# Substitutions in a nanobody against Peptidase M23

The target is Peptidase M23 from an unclassified Streptomyces, possibly a single domain of it.

Target sequence: MNRLMRHSVTALAAAAFAVGGLAGTAQAAPAAPSGGDPTLTDVYIWATGVNLRQHPTRNSNVLAVRSTYWLDAVCQKRGEYVHDPAVGGNSWWTAVQEFSGSDIAWVNNLYLRGGEKIAGVPDC

Starting nanobody, numbered sequentially: QLQLVESGGGLVQAGGSLRLSCTASGSYFYMGWFRQGPGKEREFVAYIFREVDLSYYADSVKGRFTISRDNAKNTLYLQMNSLKSEDTAVYYCAARKSLRSTEYVWGKGTRVTVSS

Structure prediction before any mutation:
């Protein structure tokens, strides 16, 4: 059985914008970490049999295999380009952590929900 | 049981530099520095992840302070340059063992005094 969803609360960022005229525009600032804690972003493995790897490359040890599974994201960066004929290709990899563990593993973004580069996950 | 031991605090003139160290006795996910000035609440300074090159700074110290680590020694550093009297505080090393930990493990603190 896949892990249950780890969190469901989304912080609402205040956004202000102005249009036209003499008025300047106020852009919403990106949310900053509160009290020194990292911003939590969940990512979702949508596929089955997805390898979680030691490095952002298929030429590294497989640390775990997960299917249809929520993970905490740390950051994302470019690594080995992965092409899957059924799905497409992607060179972005996300560093992830399971809820109770301290270890980091890497997943190619091709198998994560959220497109080529995932919004809300910081660059490494 | 993770323990953190800070060192490197002292008295320094404004405009000067100081380097703090924190040695951890076990594994951590990210570690950083907080500080508490006289009569003030504890505030975030900077943190860094153990296994990725990702760090964050409070706005008040950006460009003046640099956080770094030596994983072979399990040691965290804070290089403090261009020190101001407002930087006077007890600096605490703090660690968390996972991204979602609700508790910090705290060191005992090291005192930094910036004189004019």
């Amino acid at each position: 059985m896949n892990r249950l969803m780890r969190h469901s609360v989304t912080a609402l960022a205040a956004a202000a914008f102005a249009v036209g005229g003499l008025a300047g525009t106020a852009q919403a600032a990106p949310a900053a970490p509160s009290g020194g804690d990292p911003t939590l972003t969940d990512v979702y493995i949508w596929a089955t049999g997805v390898n979680l790897r030691q490095h952002p490359t298929r030429n590294s040890n497989v640390l775990a295999v997960r299917s249809t599974y929520w993970l905490d994201a740390v950051c994302q960066k470019r690594g080995e380009y992965v092409h899957d004929p059924a799905v497409g290709g992607n060179s972005w990899w996300t560093a992830v952590q399971e809820f109770s563990g301290s270890d980091i593993a890497w997943v190619n973004n091709l198998y994560l929900r959220g497109g080529e580069k995932i919004a809300g996950v910081p660059d490494c | 049981q993770l323990q953190l031991v800070e060192s490197g605090g002292g008295l320094v003139q404004a405009g000067g530099s100081l380097r703090l160290s924190c040695t951890a006795s076990g594994s951590y996910f990210y570690m950083g520095w907080f500080r508490q000035g006289p009569g003030k609440e504890r505030e975030f300074v900077a943190y860094i992840f153990r296994e990725v090159d990702l760090s964050y700074y409070a706005d008040s110290v950006k460009g003046r302070f640099t956080i770094s680590r030596d994983n072979a020694k399990n040691t965290l550093y804070l290089q403090m340059n261009s020190l101001k009297s407002e930087d006077t505080a007890v600096y605490y090393c703090a660690a968390r063992k996972s991204l979602r930990s609700t508790e910090y493990v705290w060191g005992k603190g090291t005192r930094v005094t910036v004189s004019s």

All structures and outcomes here are computed, so each verdict reflects a predicted interface rather than an experiment.

## 1. Tyr47Pro

What happens when the binder's Tyr47 becomes proline?

Predicted binding is weaker. Tyr47 lies against the target's Gly36, Asp37 and Pro38, and the variant cannot be placed reliably. Proline removes the aromatic ring and may also distort the backbone.

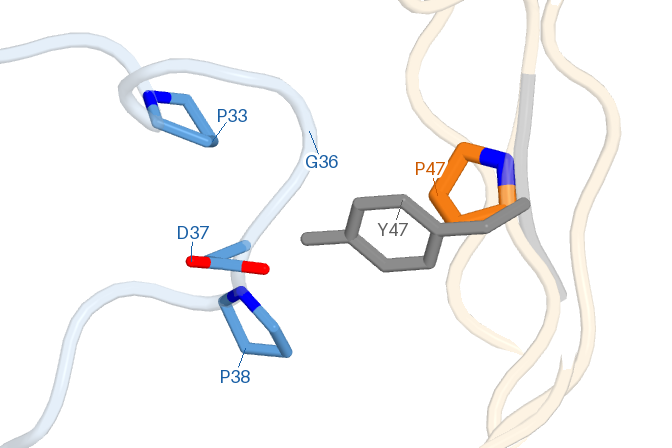
Tyr47Pro overlaid on the earlier pose, with the old side chain gray, the new one orange, and target residues including Gly36 and Pro38 blue. The close-ups each come from a single predicted structure, whose polar contacts are dashed; the text goes by what most predictions agree on, which may be fewer bonds.

## 2. Leu99Trp/Arg100Thr

How does Leu99Trp/Arg100Thr compare with the starting design?

It scores below it. Binder Leu99 touches target Pro38, Leu40 and Asp72, while Arg100 forms salt bridges with target Asp42 and Asp72. The variant's pose is uncertain, and either added bulk or lost charge could be responsible.

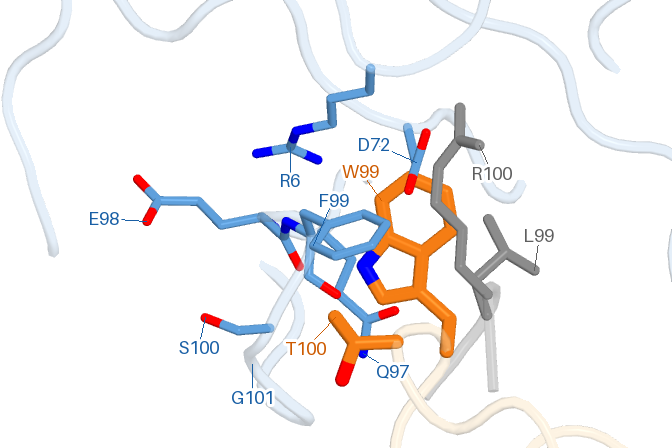
Leu99Trp/Arg100Thr overlaid near target Asp72, Gln97 and Phe99.

## 3. Tyr56Arg/Arg100His

What does Tyr56Arg/Arg100His do?

It is predicted to weaken binding. Binder Tyr56 only grazes target Pro33 and Pro122, whereas Arg100 holds salt bridges that a mostly neutral histidine would probably lose. No dependable pose emerges to confirm this.

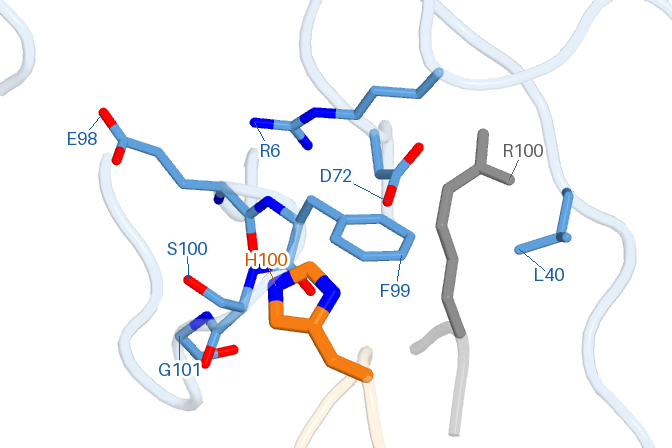
Arg100His overlaid near target Leu40, Asp72 and Phe99.

## 4. Phe29Leu

How does the binder respond to Phe29Leu?

Predicted binding is stronger, making this the best design so far. Leucine keeps phenylalanine's contacts with target Gln97 and Ile104 but gives up Val74, and binder Arg100 leaves target Arg6. A smaller hydrophobic group may fit more easily, though the contacts alone do not explain the gain.

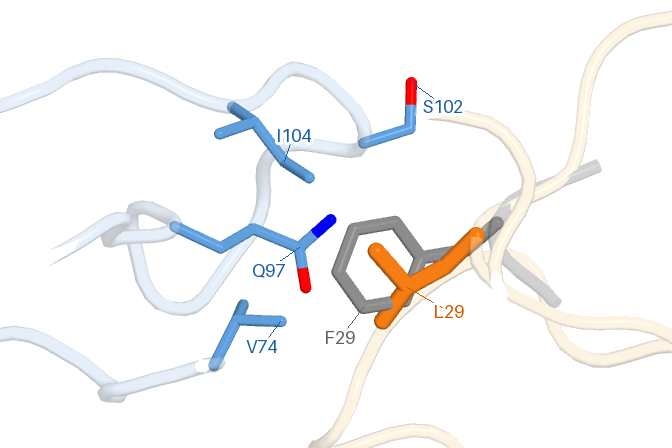
Phe29Leu beside target Val74, Gln97 and Ile104.

## 5. Leu99Ile

Does moving a side-chain branch with Leu99Ile matter?

The substitution is predicted to be harmful. Isoleucine keeps the contact with target Leu40 and the backbone hydrogen bond to Gln97, but trades Pro38 for Val74. Binder Val52 also gains contact with target Ile104. Leucine's reach toward Pro38 may be worth more than these additions.

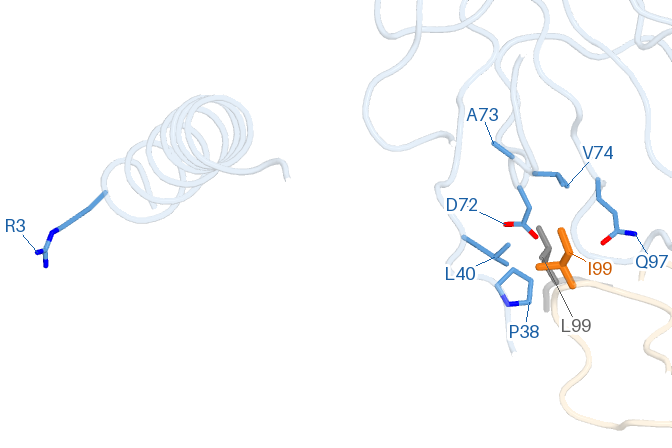
Leu99Ile among target Pro38, Leu40, Val74 and Gln97.

## 6. Phe49His/Arg100Ser

What follows from Phe49His/Arg100Ser?

Predicted binding is much weaker. Binder Phe49 covers the target's nonpolar Pro38 and Val74, and Arg100 pairs with target Asp72. The variant has no trustworthy pose, plausibly because hydrophobic packing and charge pairing suffer together.

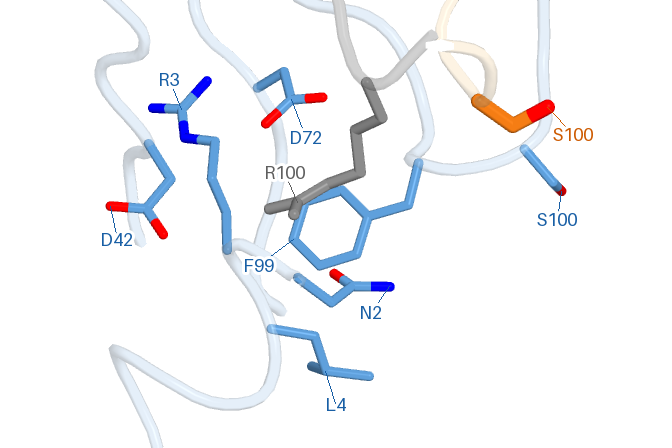
Arg100Ser overlaid near target Asp42, Asp72 and Phe99.

## 7. Arg96Tyr/Arg100Tyr

How does Arg96Tyr/Arg100Tyr fare?

It scores below the best design so far. The arginines form salt bridges with target Asp37 and Asp72, respectively. Neutral tyrosines cannot replace those charges, a likely explanation, although the variant's placement is unresolved.

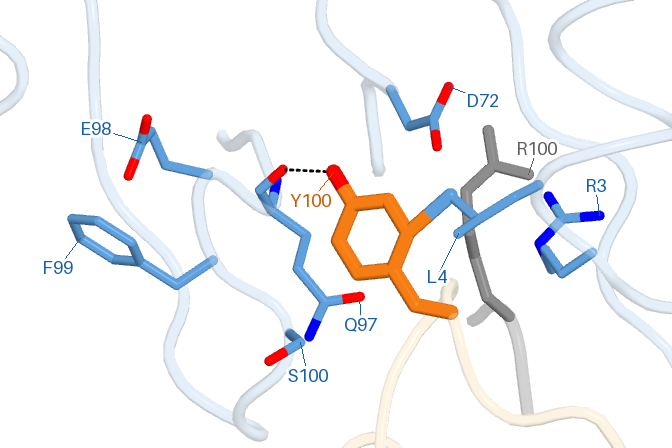
Arg100Tyr near target Arg3, Asp72 and Phe99.

## 8. Leu99His/Arg100Phe

What is the effect of Leu99His/Arg100Phe?

It is predicted to weaken binding greatly. Histidine brings polarity to a position facing target Pro38 and Leu40, and phenylalanine offers no charge to target Asp72. Both may contribute, but the new contacts cannot be assigned.

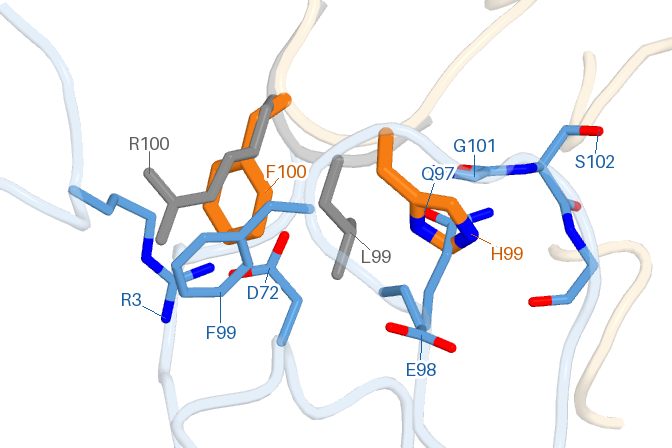
Leu99His/Arg100Phe overlaid near target Asp72, Gln97 and Phe99.

## 9. Tyr56Thr/Tyr104Asn

Where does Tyr56Thr/Tyr104Asn land?

It scores above the best design so far, and both substitutions are carried forward. Binder Tyr56 touches target Ala32 and Tyr104 hydrogen-bonds to target Asp37, yet neither replacement makes a lasting contact. The pose shifts, so smaller side chains may let the binder settle better overall.

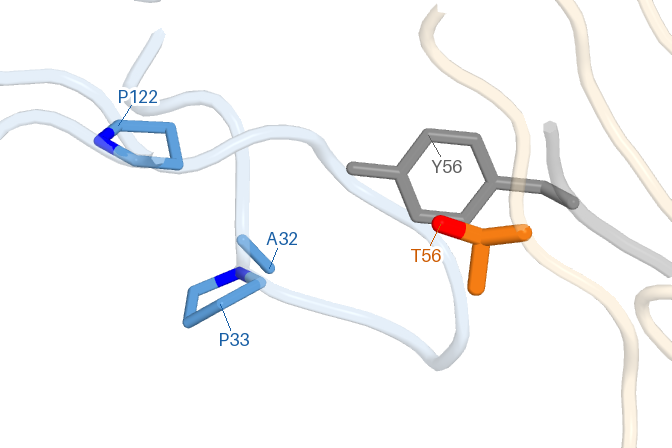
Tyr56Thr with target Ala32, Pro33 and Pro122.

## 10. Asp53Pro/Ser98Asn

What comes of Asp53Pro/Ser98Asn?

The pair is predicted to be very harmful. Binder Asp53 merely brushes target Cys124, as Ser98 does target Gln97, Phe99 and Gly101, so lost contacts explain little. The variant lacks a reliable pose, perhaps because its loops change shape.

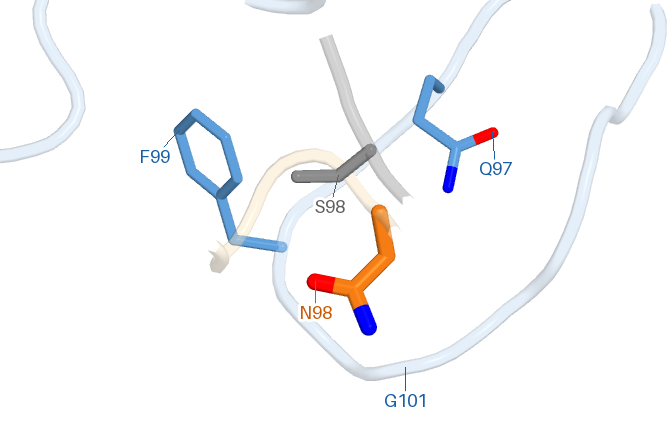
Ser98Asn beside target Gln97, Phe99 and Gly101.

## 11. Glu51Gln/Lys97Leu

What happens when Glu51Gln/Lys97Leu removes two charges?

The variant is predicted to strengthen binding and becomes the best design so far. Binder Gln51 keeps glutamate's packing against target Ile104 and adds a hydrogen bond to its backbone. Neutrality may also suit the nearby target Asp103. Binder Leu97, like the lysine, makes a backbone hydrogen bond to target Gln97.

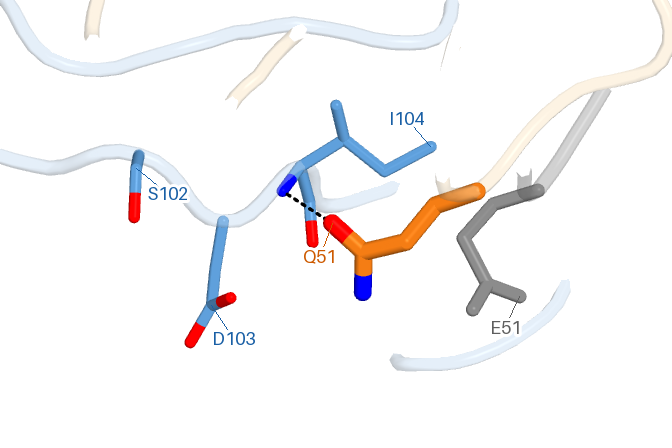
Glu51Gln beside target Ser102, Asp103 and Ile104.

## 12. Phe49Tyr/Gln51Val

How does Phe49Tyr/Gln51Val compare?

It scores far below the best design so far. Tyrosine still meets target Pro38 and Val74, and valine still meets Ile104, but the hydrogen bond to that residue's backbone disappears. This loss, or a hydroxyl on a nonpolar patch, could explain the drop.

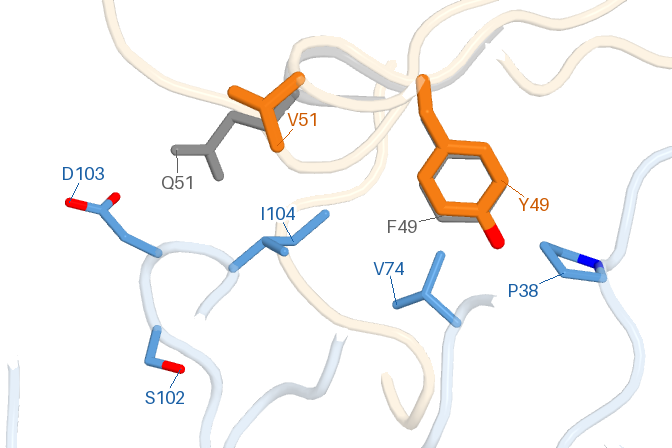
Phe49Tyr/Gln51Val with target Pro38, Val74 and Ile104.

## 13. Tyr30Leu/Arg50Tyr

What does Tyr30Leu/Arg50Tyr change?

Predicted binding becomes much weaker. Leucine preserves the contact with target Pro38, but replacing binder Arg50 removes a salt bridge to target Asp103, and binder Phe49 slips off Pro38. The lost charge pair is a plausible cause, though it is not tested alone.

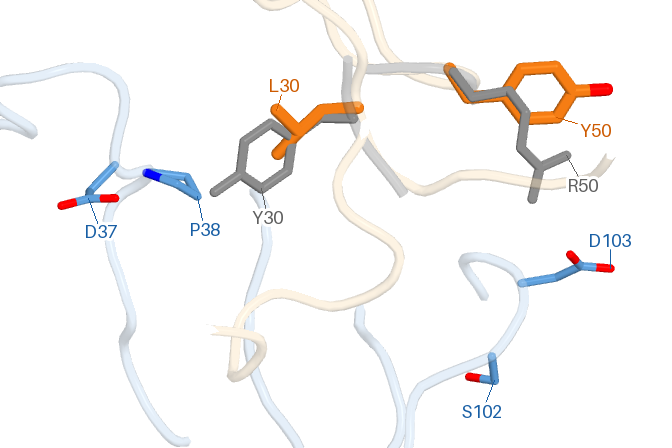
Tyr30Leu/Arg50Tyr with target Pro38 and Asp103.

## 14. Tyr28Thr/Tyr47Gln

How does the design respond to Tyr28Thr/Tyr47Gln?

The pair is predicted to weaken binding sharply. Binder Tyr28 hardly reaches target Ser102, while Tyr47 rests on target Gly36 and Pro38. Flexible glutamine may cover that loop poorly, but the variant's pose is too uncertain to tell.

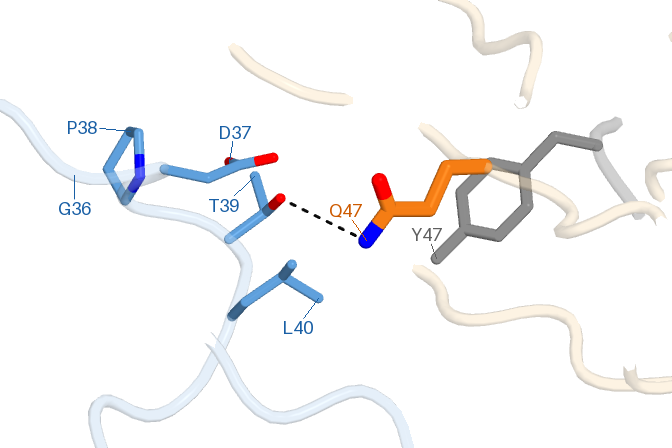
Tyr47Gln beside target Gly36, Asp37 and Pro38.

## 15. Leu97Lys

What if Leu97Lys restores the binder's original lysine?

The reversal is predicted to be harmful. The backbone hydrogen bond to target Gln97 is lost, and lysine only skims target Gln97, Gly101 and Ser102. This isolates a benefit of leucine. Lysine makes the same bond in an earlier design, so leucine may help indirectly by positioning the loop.

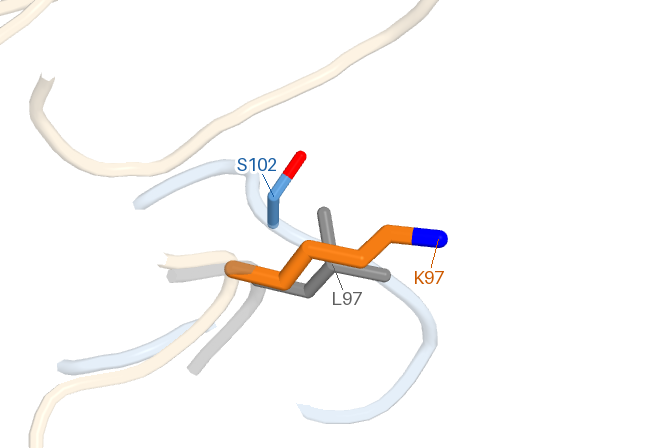
Leu97Lys near target Ser102.

## 16. Tyr47Glu/Arg100Asn

What results from Tyr47Glu/Arg100Asn?

Predicted binding is far weaker. The binder gives up its ring against target Gly36 and Pro38, along with salt bridges to Asp42 and Asp72. No convincing pose remains, and extra negative charge probably suits this acidic site poorly.

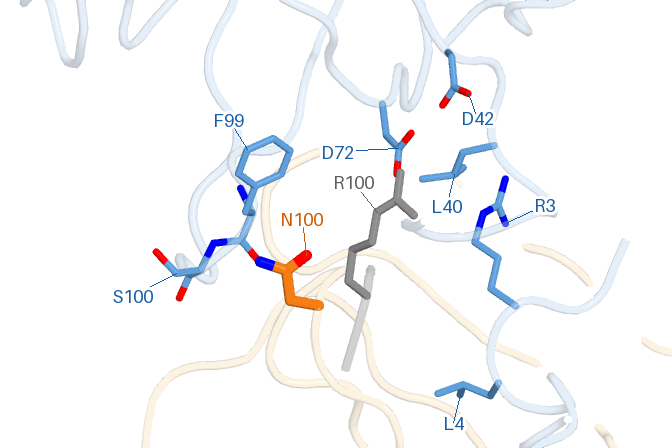
Arg100Asn near target Asp42, Asp72 and Phe99.

## 17. Tyr47Phe/Leu54Ile

How does Tyr47Phe/Leu54Ile perform?

It scores below the best design so far. Phenylalanine retains the contacts with target Gly36 and Pro38, and isoleucine sits more firmly against target Cys75 than leucine does. These contacts do not account for the decline.

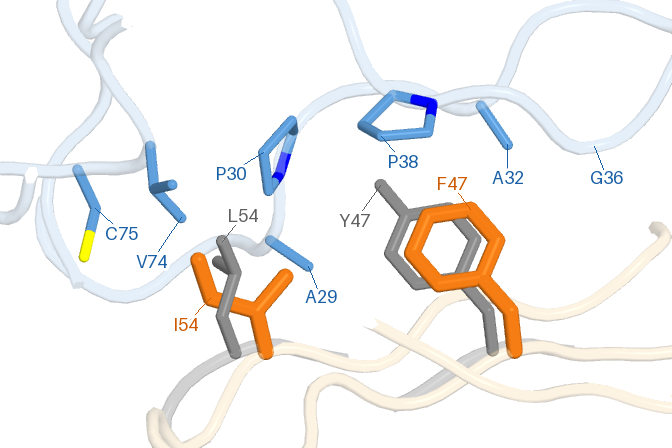
Tyr47Phe/Leu54Ile with target Gly36, Pro38 and Cys75.

## 18. Tyr28Asn/Tyr47Phe

What about Tyr28Asn/Tyr47Phe?

This combination is predicted to be very harmful. The binder can no longer be placed with confidence, although Phe47 reaches target Gly36 and Pro38 in the previous variant. Binder Tyr28 may therefore matter more than its faint contact with target Ser102 suggests.

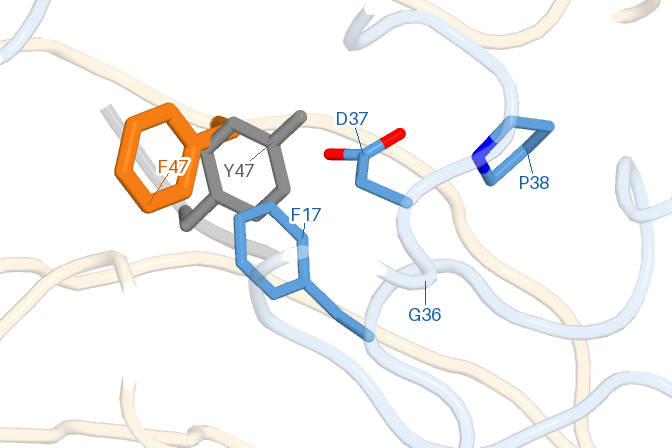
Tyr47Phe near target Gly36, Asp37 and Pro38.

## 19. Phe49Trp/Leu97Lys

Which way does Phe49Trp/Leu97Lys move the design?

Predicted binding is weaker. Tryptophan adds target Leu40 and Ile104 to the existing Pro38 and Val74 contacts, and binder Tyr30 gains a hydrogen bond to target Asp37. However, binder positions 97 and 99 lose their backbone hydrogen bonds to target Gln97, and Arg100 loses its salt bridge to target Asp72. Leu97Lys scores lower by itself, so tryptophan's share is unclear.

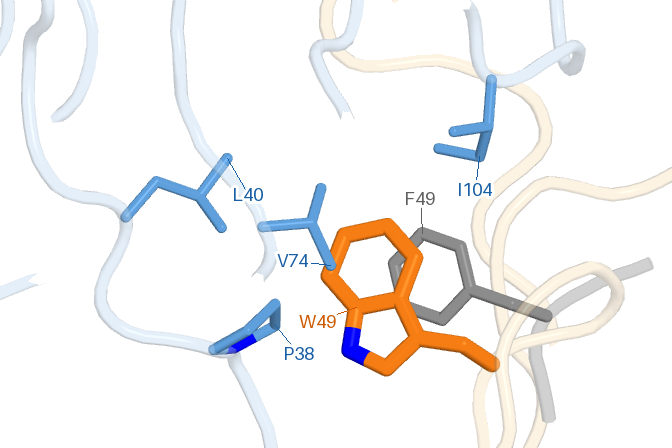
Phe49Trp among target Pro38, Leu40, Val74 and Ile104.

## What the target wants from a binder

The best design overall carries Phe29Leu/Glu51Gln/Tyr56Thr/Lys97Leu/Tyr104Asn. It scores far above the start, and its interface is predicted with moderate confidence.

Final sequence: QLQLVESGGGLVQAGGSLRLSCTASGSYLYMGWFRQGPGKEREFVAYIFRQVDLSTYADSVKGRFTISRDNAKNTLYLQMNSLKSEDTAVYYCAARLSLRSTENVWGKGTRVTVSS

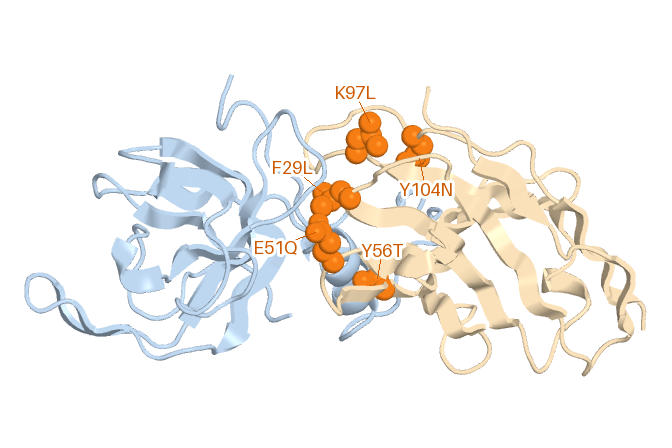
The final complex, with the target pale blue, the binder pale orange and the substituted side chains as orange spheres.

The predictions favor positive charge facing the target's aspartates: binder Arg50 with Asp103, Arg96 with Asp37, and Arg100 with Asp42 and Asp72. Every variant replacing one of these arginines scores lower, though always with a second substitution present.

Around target Pro38 and Val74, they favor the binder's aromatic Tyr30, Tyr47 and Phe49, with leucine rather than isoleucine at 99. Near target Gln97 and Ile104, they favor leucines at binder positions 29 and 97 and a neutral, hydrogen-bonding Gln51. Smaller polar residues at binder positions 56 and 104 are favored as a pair.

The predictions argue against removing the arginines, replacing Tyr47, or adding packing at the expense of hydrogen bonds and salt bridges.